# Shaping a minibinder against a DUF1476 protein

The target was a DUF1476 domain-containing protein from Rhodospirillales, possibly a single domain of it.

Target sequence: MEDDHKKSGKKVLEERKRAFEAKYQQDEEIKFKTRNRANRLLGLWLAGKFGFGEAQTQAYAKDMIETGFADPEGAGVIAKALGDLATHGQNMSEHGLKREMERLTAIASEQIITEMLGDNA

The starting binder had 65 residues and three helices: QEPRFDRAGLYEFFRILLLKRSGAPEPRAALYADFFVRFVSKYSPPDATFTEDEARELLRRFLLA

In silico complex, binder last:
Amino acid sequence: MEDDHKKSGKKVLEERKRAFEAKYQQDEEIKFKTRNRANRLLGLWLAGKFGFGEAQTQAYAKDMIETGFADPEGAGVIAKALGDLATHGQNMSEHGLKREMERLTAIASEQIITEMLGDNA
Amino acid sequence: QEPRFDRAGLYEFFRILLLKRSGAPEPRAALYADFFVRFVSKYSPPDATFTEDEARELLRRFLLA
Repeated sequence: MEDDHKKSGKKVLEERKRAFEAKYQQDEEIKFKTRNRANRLLGLWLAGKFGFGEAQTQAYAKDMIETGFADPEGAGVIAKALGDLATHGQNMSEHGLKREMERLTAIASEQIITEMLGDNA
Repeated sequence: QEPRFDRAGLYEFFRILLLKRSGAPEPRAALYADFFVRFVSKYSPPDATFTEDEARELLRRFLLA
């Protein structure tokens, strides 16, 4: 019907806004999935140190992911891990734990990117 | 009769859970809820509805995927 300059210009702006939002959402989705995966990997690694069986390991990994919701920057996850290490008689420095978390995050990022590209043999 | 969640309901279910549990800023809770609904739509028809127990199981699968 009425598709003058203004309506055409508004449509172009809406298309660019949608493209920006899609890129932002994709980037945020990668960050979200990577964070969850890294927290799961940390839970699995710690469960191994604690000698947990399979069922307890899976429950612990889930609990670590959920802990990450409270603090997306990861402070809550680190605090929980340090407390659980102490409870299980393991003396690990906060620095050492943070370095392990950095390593696990890099692994998680690689896994998530690979899975989102569909190359997961 | 037990209430059922459609996709908008699943969105609100997770968004509110994030706000209550994490103190996440509203835009982040909304964004993560969008990711959850997108996950559900890969495996269910658009008009599917779910019980609360089914919604919690879907969320568990989403988070552990």

The site was mostly helical. It included the target's aromatic Phe32 and Phe69, acidic Glu28, Glu29 and Glu66, and basic Arg37, Arg40 and Lys62. All structures and binding outcomes here came from prediction, and none was measured.

Every swap was made in the binder, and each mutant was built on the best design so far.

## 1. Positions 60 and 62

The swaps were arginine 60 to tyrosine and phenylalanine 62 to lysine. The old side chains had touched the target's Lys62 and Phe32, respectively.

The takeaway was that predicted binding deteriorated, and the starting design stayed. No reliable pose emerged. Replacing an aromatic contact with a charge may have been costly.

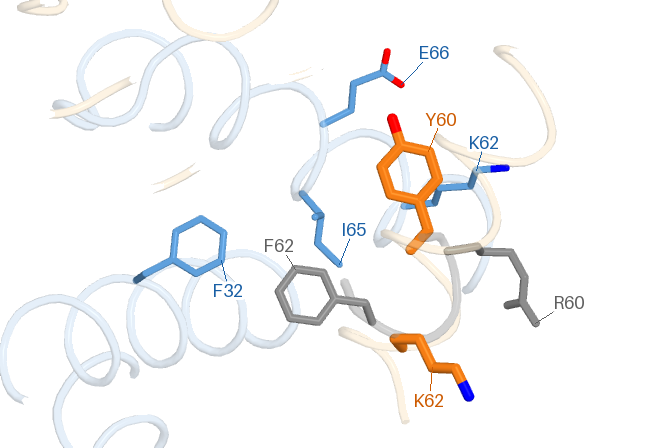
Arginine 60 to tyrosine and phenylalanine 62 to lysine near the target's Phe32, Lys62 and Glu66, with old side chains gray, new ones orange and target residues blue. These views use one predicted model apiece and draw its polar contacts as dashes; only those that persist from model to model count as bonds in the text.

## 2. Positions 18 and 62

This mutant took leucine 18 to glutamine and phenylalanine 62 to tyrosine. The leucine had rested against the target's Phe69, the phenylalanine against its Phe32.

Predicted binding moved sharply downward, and both swaps were dropped. The binder could not be placed with confidence. Both added polar groups beside aromatic rings, perhaps without hydrogen-bond partners.

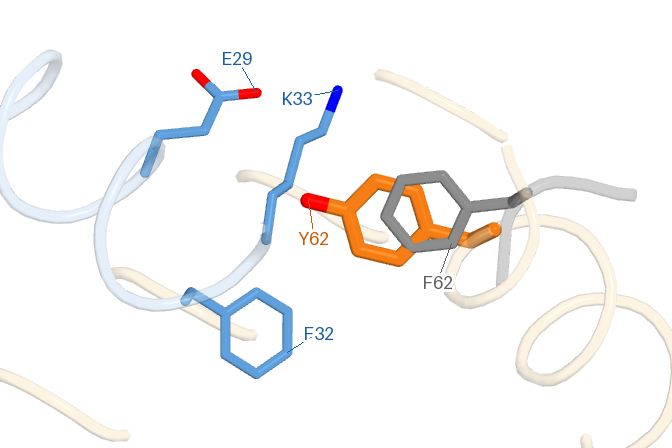
Phenylalanine 62 to tyrosine, with the target's Glu29, Phe32 and Lys33.

## 3. Positions 28 and 60

Next came arginine 28 to lysine and arginine 60 to leucine. The arginines had touched the target's Pro72 and Lys62, respectively.

The mutant was a better predicted binder and became the best design so far. Binder Lys28 formed a salt bridge with the target's Glu28, while binder Leu60 kept the lysine contact without bringing a like charge. Either could have helped, although binder Arg21 lost its bridge to the target's Glu66.

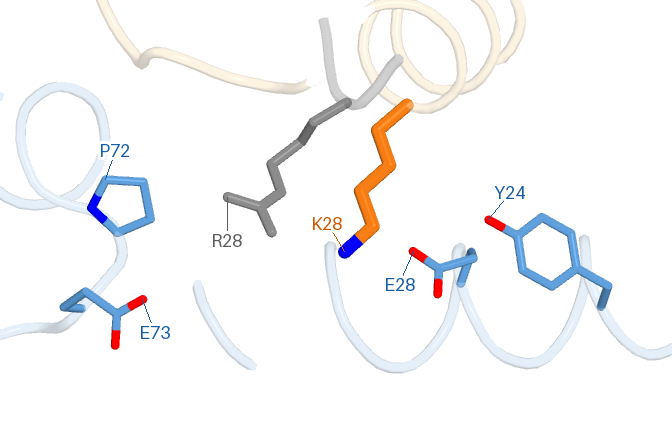
Arginine 28 to lysine, with the target's Tyr24, Glu28, Pro72 and Glu73.

## 4. Positions 14, 38 and 60

The swaps were phenylalanine 14 to methionine, arginine 38 to phenylalanine and leucine 60 to glutamate. The old residues had, in order, touched the target's Phe69, bridged to its Glu29 and touched its Lys62.

The modeled complex suggested much looser binding, so the mutant was discarded. Binder Met14 kept its contact, but Phe38 found no steady partner. Binder Glu60 bridged to the target's Lys62 while approaching its Glu66. The lost bridge and that repulsion may have outweighed the gain.

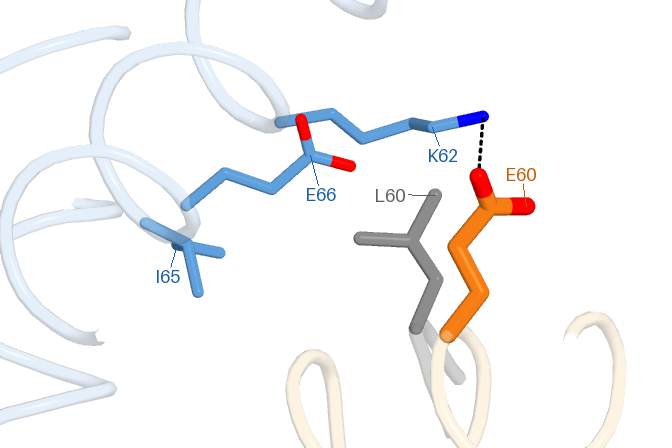
Leucine 60 to glutamate, with the target's Lys62, Ile65 and Glu66.

## 5. Positions 35 and 64

This mutant combined phenylalanine 35 to arginine with leucine 64 to aspartate. The phenylalanine had lain against the target's Glu29. The leucine had touched the target's Arg40, Lys62 and Ile65, with a backbone hydrogen bond to that arginine.

Predicted affinity fell steeply, and neither swap was kept. There was no dependable pose. The new charges looked complementary to the target, but possibly could not replace the nonpolar surface removed.

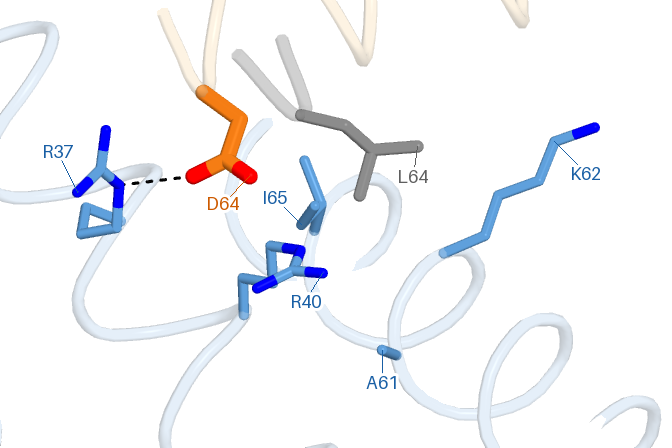
Leucine 64 to aspartate, with the target's Arg37, Arg40, Lys62 and Ile65.

## 6. Positions 35 and 60

Here the swaps were phenylalanine 35 to serine and leucine 60 to phenylalanine. The old residues had met the target's Glu29 and Lys62, respectively.

According to the prediction, the binder became far worse at holding the target, and the mutant was set aside. Its placement was uncertain. Serine may have left a gap, or a ring may have crowded position 60.

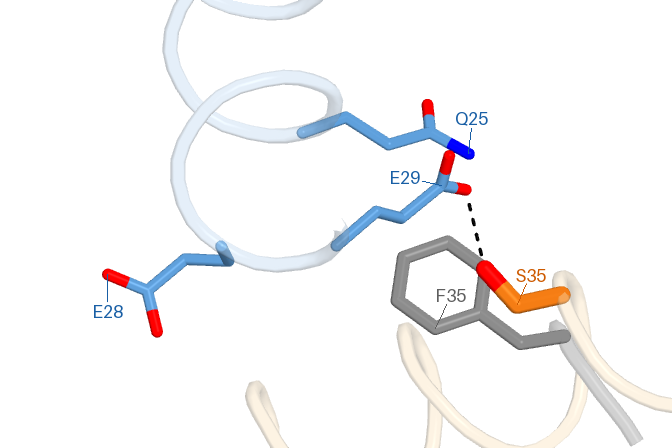
Phenylalanine 35 to serine, with the target's Gln25, Glu28 and Glu29.

## 7. Positions 17 and 65

The swaps were leucine 17 to isoleucine and alanine 65 to tyrosine. The leucine had touched the target's Phe69, while the alanine only grazed its Arg37 and Arg40.

Predicted binding deteriorated greatly, and both swaps were dropped. Binder Ile17 kept its contact, and Tyr65 reached the target's Lys33. These contacts did not explain the loss.

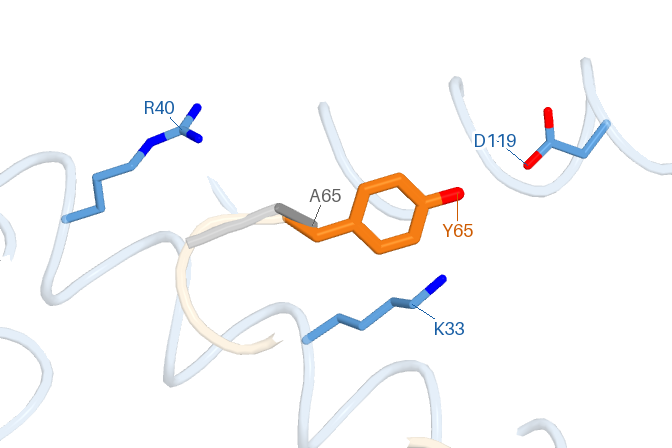
Alanine 65 to tyrosine, with the target's Lys33, Arg40 and Asp119.

## 8. Positions 35 and 62

This mutant took phenylalanine 35 to valine and phenylalanine 62 to leucine. The rings had contacted the target's Glu29 and Phe32, respectively.

The direction of predicted binding was steeply downward, so the rings stayed. No trustworthy pose appeared. Both replacements were hydrophobic, suggesting that size or ring shape mattered at one or both positions.

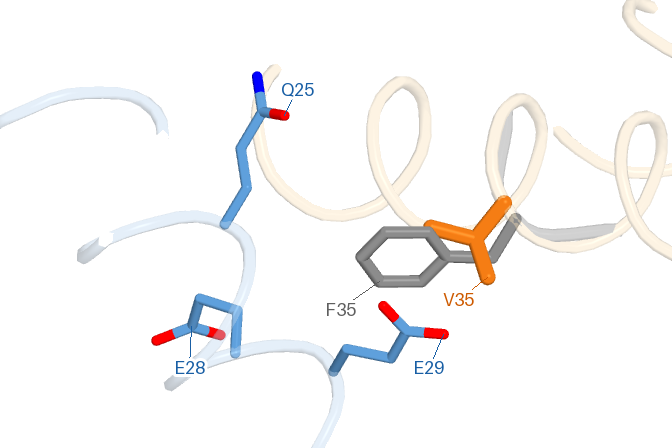
Phenylalanine 35 to valine, laid onto the earlier design's pose, with the target's Gln25, Glu28 and Glu29.

## 9. Positions 28, 32 and 38

The swaps were lysine 28 to arginine, tyrosine 32 to methionine and arginine 38 to glutamine. The lysine and arginine had bridged to the target's Glu28 and Glu29, respectively. The tyrosine had hydrogen-bonded to the target's Glu28 and touched its Phe32.

This was a far worse predicted binder and was not kept. Its pose was unresolved, though weaker pairing with the target's glutamates was a plausible cause.

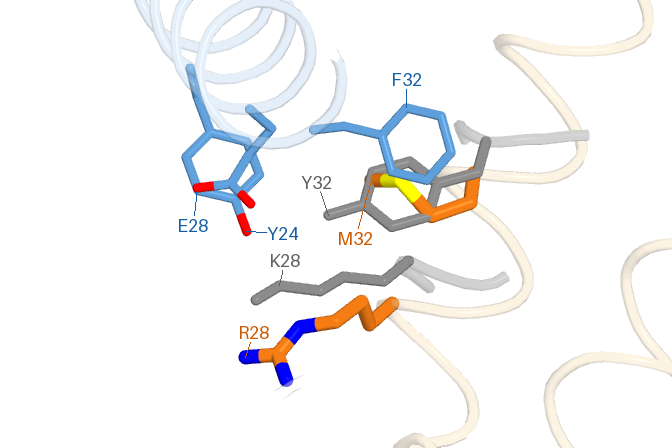
Tyrosine 32 to methionine and lysine 28 to arginine, with the target's Tyr24, Glu28 and Phe32.

## 10. Positions 18, 28 and 32

Next came leucine 18 to arginine, lysine 28 to isoleucine and tyrosine 32 to leucine. The leucine had touched the target's Phe69. The other two had made polar bonds to its Glu28, the tyrosine also touching its Phe32.

The model suggested essentially unchanged binding, and the best design so far stood. Binder Ile28 and Leu32 made only packing contacts. Binder Arg18 spread across the target's Phe32, Phe69 and Pro72 and hydrogen-bonded to the Phe69 backbone, but neared the target's positive Arg35. Gains and losses probably canceled.

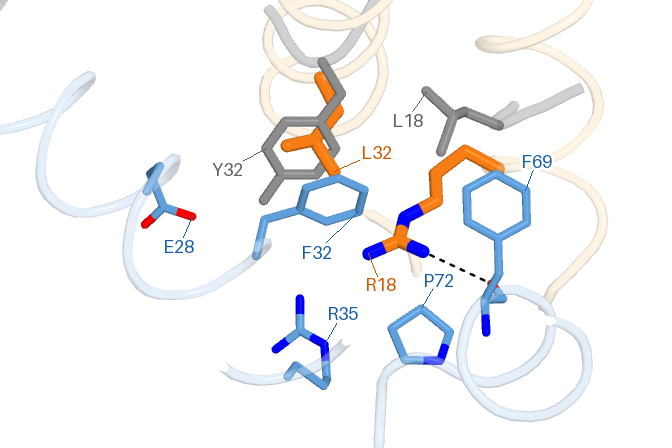
Leucine 18 to arginine and tyrosine 32 to leucine, with the target's Phe32, Arg35, Phe69 and Pro72.

## 11. Positions 22 and 63

The swaps were serine 22 to leucine and leucine 63 to tryptophan. The serine had touched the target's Phe69 and hydrogen-bonded to its backbone. The leucine had met the target's Phe32 and Ile65.

Predicted affinity dropped greatly, and the mutant was discarded. Both new residues touched the target's Glu66 and Phe69, but the hydrogen bond vanished, and binder Phe14 and Leu17 lost contact with that ring. The added bulk probably displaced them.

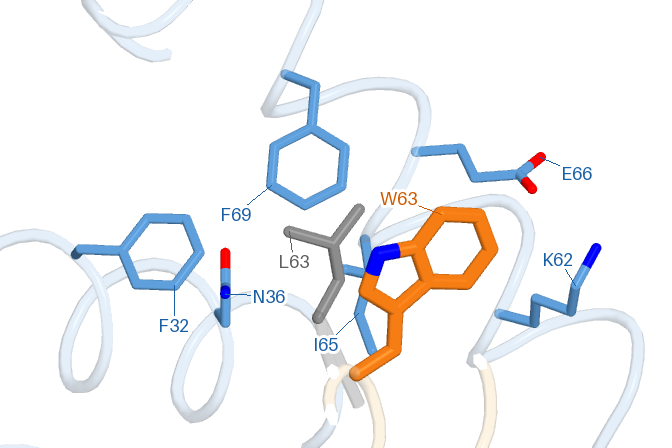
Leucine 63 to tryptophan, with the target's Phe32, Lys62, Glu66 and Phe69.

## 12. Positions 32 and 64

This mutant combined tyrosine 32 to glutamine with leucine 64 to alanine. The tyrosine had engaged the target's Glu28 and Phe32, the leucine its Arg40, Lys62 and Ile65.

The prediction made the binder far better at holding the target, and it became the best design so far. Binder Gln32 still touched the target's Phe32, and Ala64 kept the backbone hydrogen bond to the target's Arg40. Binder Arg21 gained a hydrogen bond to the target's Phe69 backbone. Smaller side chains may have let the helices settle better, though neither swap was tested alone.

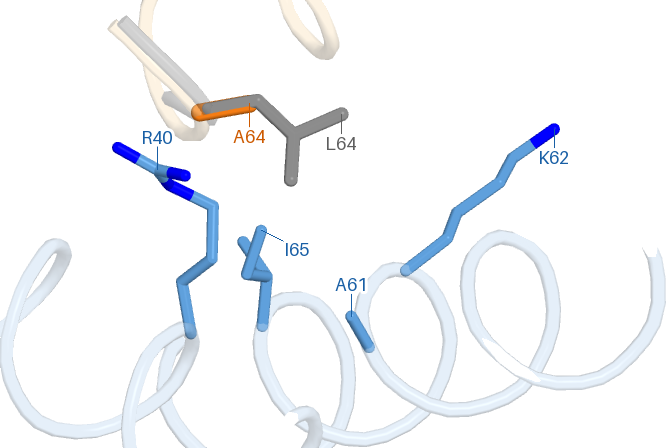
Leucine 64 to alanine, with the target's Arg40, Ala61, Lys62 and Ile65.

## 13. Positions 18, 24 and 65

The swaps were leucine 18 to alanine, alanine 24 to valine and alanine 65 to serine. The leucine had touched the target's Phe69, position 24 had no steady partner, and the backbone at 65 had hydrogen-bonded to the target's Arg37.

Predicted binding improved, and all three swaps were carried forward. Binder Ala18 and Val24 only brushed the target's Phe69 and Pro72, respectively, while Ser65 kept the backbone bond. Binder Ser22 replaced Arg21 in bonding to the target's Phe69 backbone, and binder Leu63 regained the target's Phe32. The benefit may have come from this repacking.

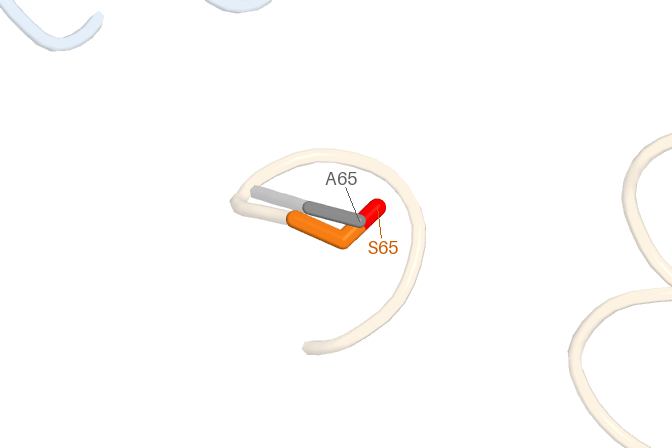
Alanine 65 to serine, with no target residue close enough to be drawn.

## 14. Positions 17, 31 and 32

Here the swaps were leucine 17 to isoleucine, leucine 31 to glutamate and glutamine 32 to leucine. The old residues had touched, in order, the target's Phe69, its Gln25 and Glu28, and its Phe32.

The modeled mutant bound far more loosely and was not kept. Binder Ile17 and Leu32 retained their contacts, but Glu31 touched only the target's Glu28, a potentially unfavorable meeting of acids. Binder Lys42 and Ala64 also lost their bonds to the target's Asp119 and Arg40.

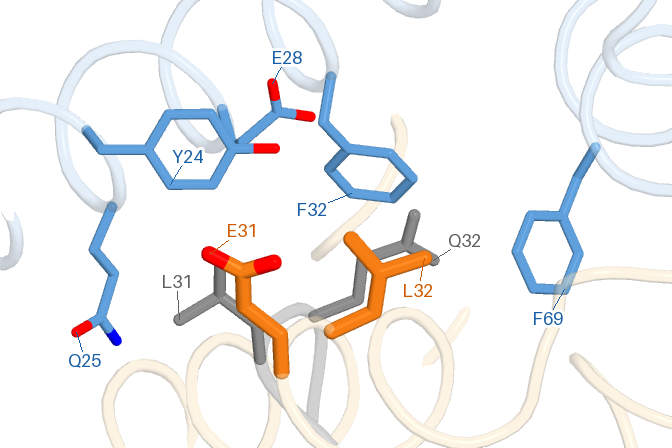
Leucine 31 to glutamate and glutamine 32 to leucine, with the target's Gln25, Glu28, Phe32 and Phe69.

## 15. Positions 17 and 32

The swaps were leucine 17 to aspartate and glutamine 32 to arginine. The old side chains had lain against the target's Phe69 and Phe32, respectively.

Predicted affinity went far down, and both were dropped. Binder Asp17 scarcely reached its ring, while Arg32 kept its contact but approached the target's Arg35. Binder Ser22 lost its hydrogen bond. Poorer packing and charge repulsion probably contributed.

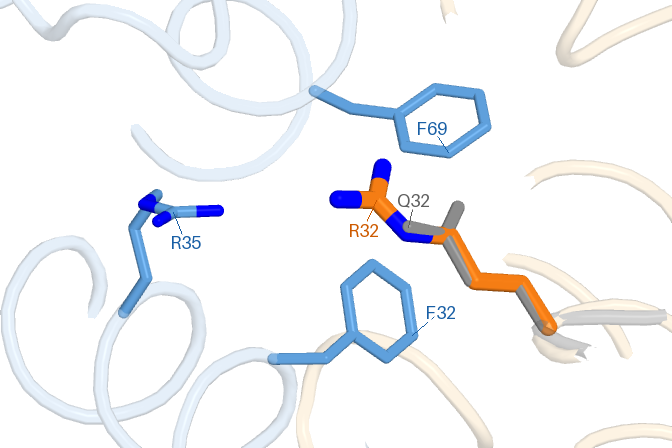
Glutamine 32 to arginine, with the target's Phe32, Arg35 and Phe69.

## 16. Positions 32 and 35

This mutant took glutamine 32 to tyrosine and phenylalanine 35 to lysine. The glutamine had touched the target's Phe32, the phenylalanine its Glu28 and Glu29.

According to the prediction, the binder held the target far less well, and the mutant was discarded. No convincing pose emerged. Tyrosine had supported a pose earlier, so suspicion fell mainly on losing binder Phe35.

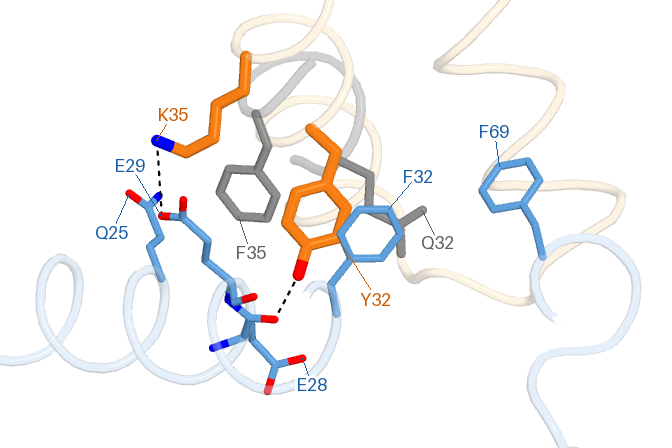
Phenylalanine 35 to lysine and glutamine 32 to tyrosine, with the target's Glu28, Glu29, Phe32 and Phe69.

## What the predictions favored

The overall best was mutant 13, with a confidently modeled interface and far better predicted binding than the start.

Final sequence: QEPRFDRAGLYEFFRILALKRSGVPEPKAALQADFFVRFVSKYSPPDATFTEDEARELLLRFLAS

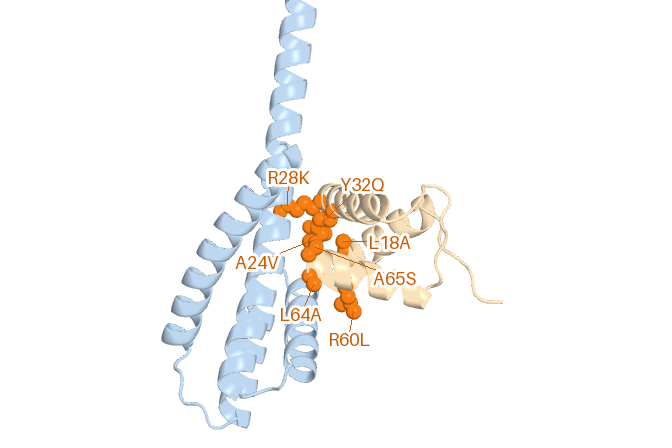
The whole final complex, with the target pale blue, the binder pale orange and side chains that differ from the start as orange spheres.

Because swaps came in groups, the preferences at single positions remained inferences. The predictions favored nonpolar cover for the target's Phe32 and Phe69, supplied by binder Phe14, Leu17, Phe62 and Leu63. Every mutant that replaced binder Phe35 or Phe62 lost a reliable pose.

Around that core, they favored binder Lys28, Arg38 and Lys42, paired with the target's Glu28, Glu29 and Asp119. Binder positions 31 and 60 suited leucine, and 32 did best with neutral glutamine. Small residues served well at binder positions 18, 22, 64 and 65, with Ser22 bonding to the target's Phe69 backbone and the backbone at 64 and 65 engaging its Arg40 and Arg37.

The predictions argued against acids at binder positions 17, 31, 60 and 64, arginine at 32, rings at 60, and added bulk at 22, 63 and 65.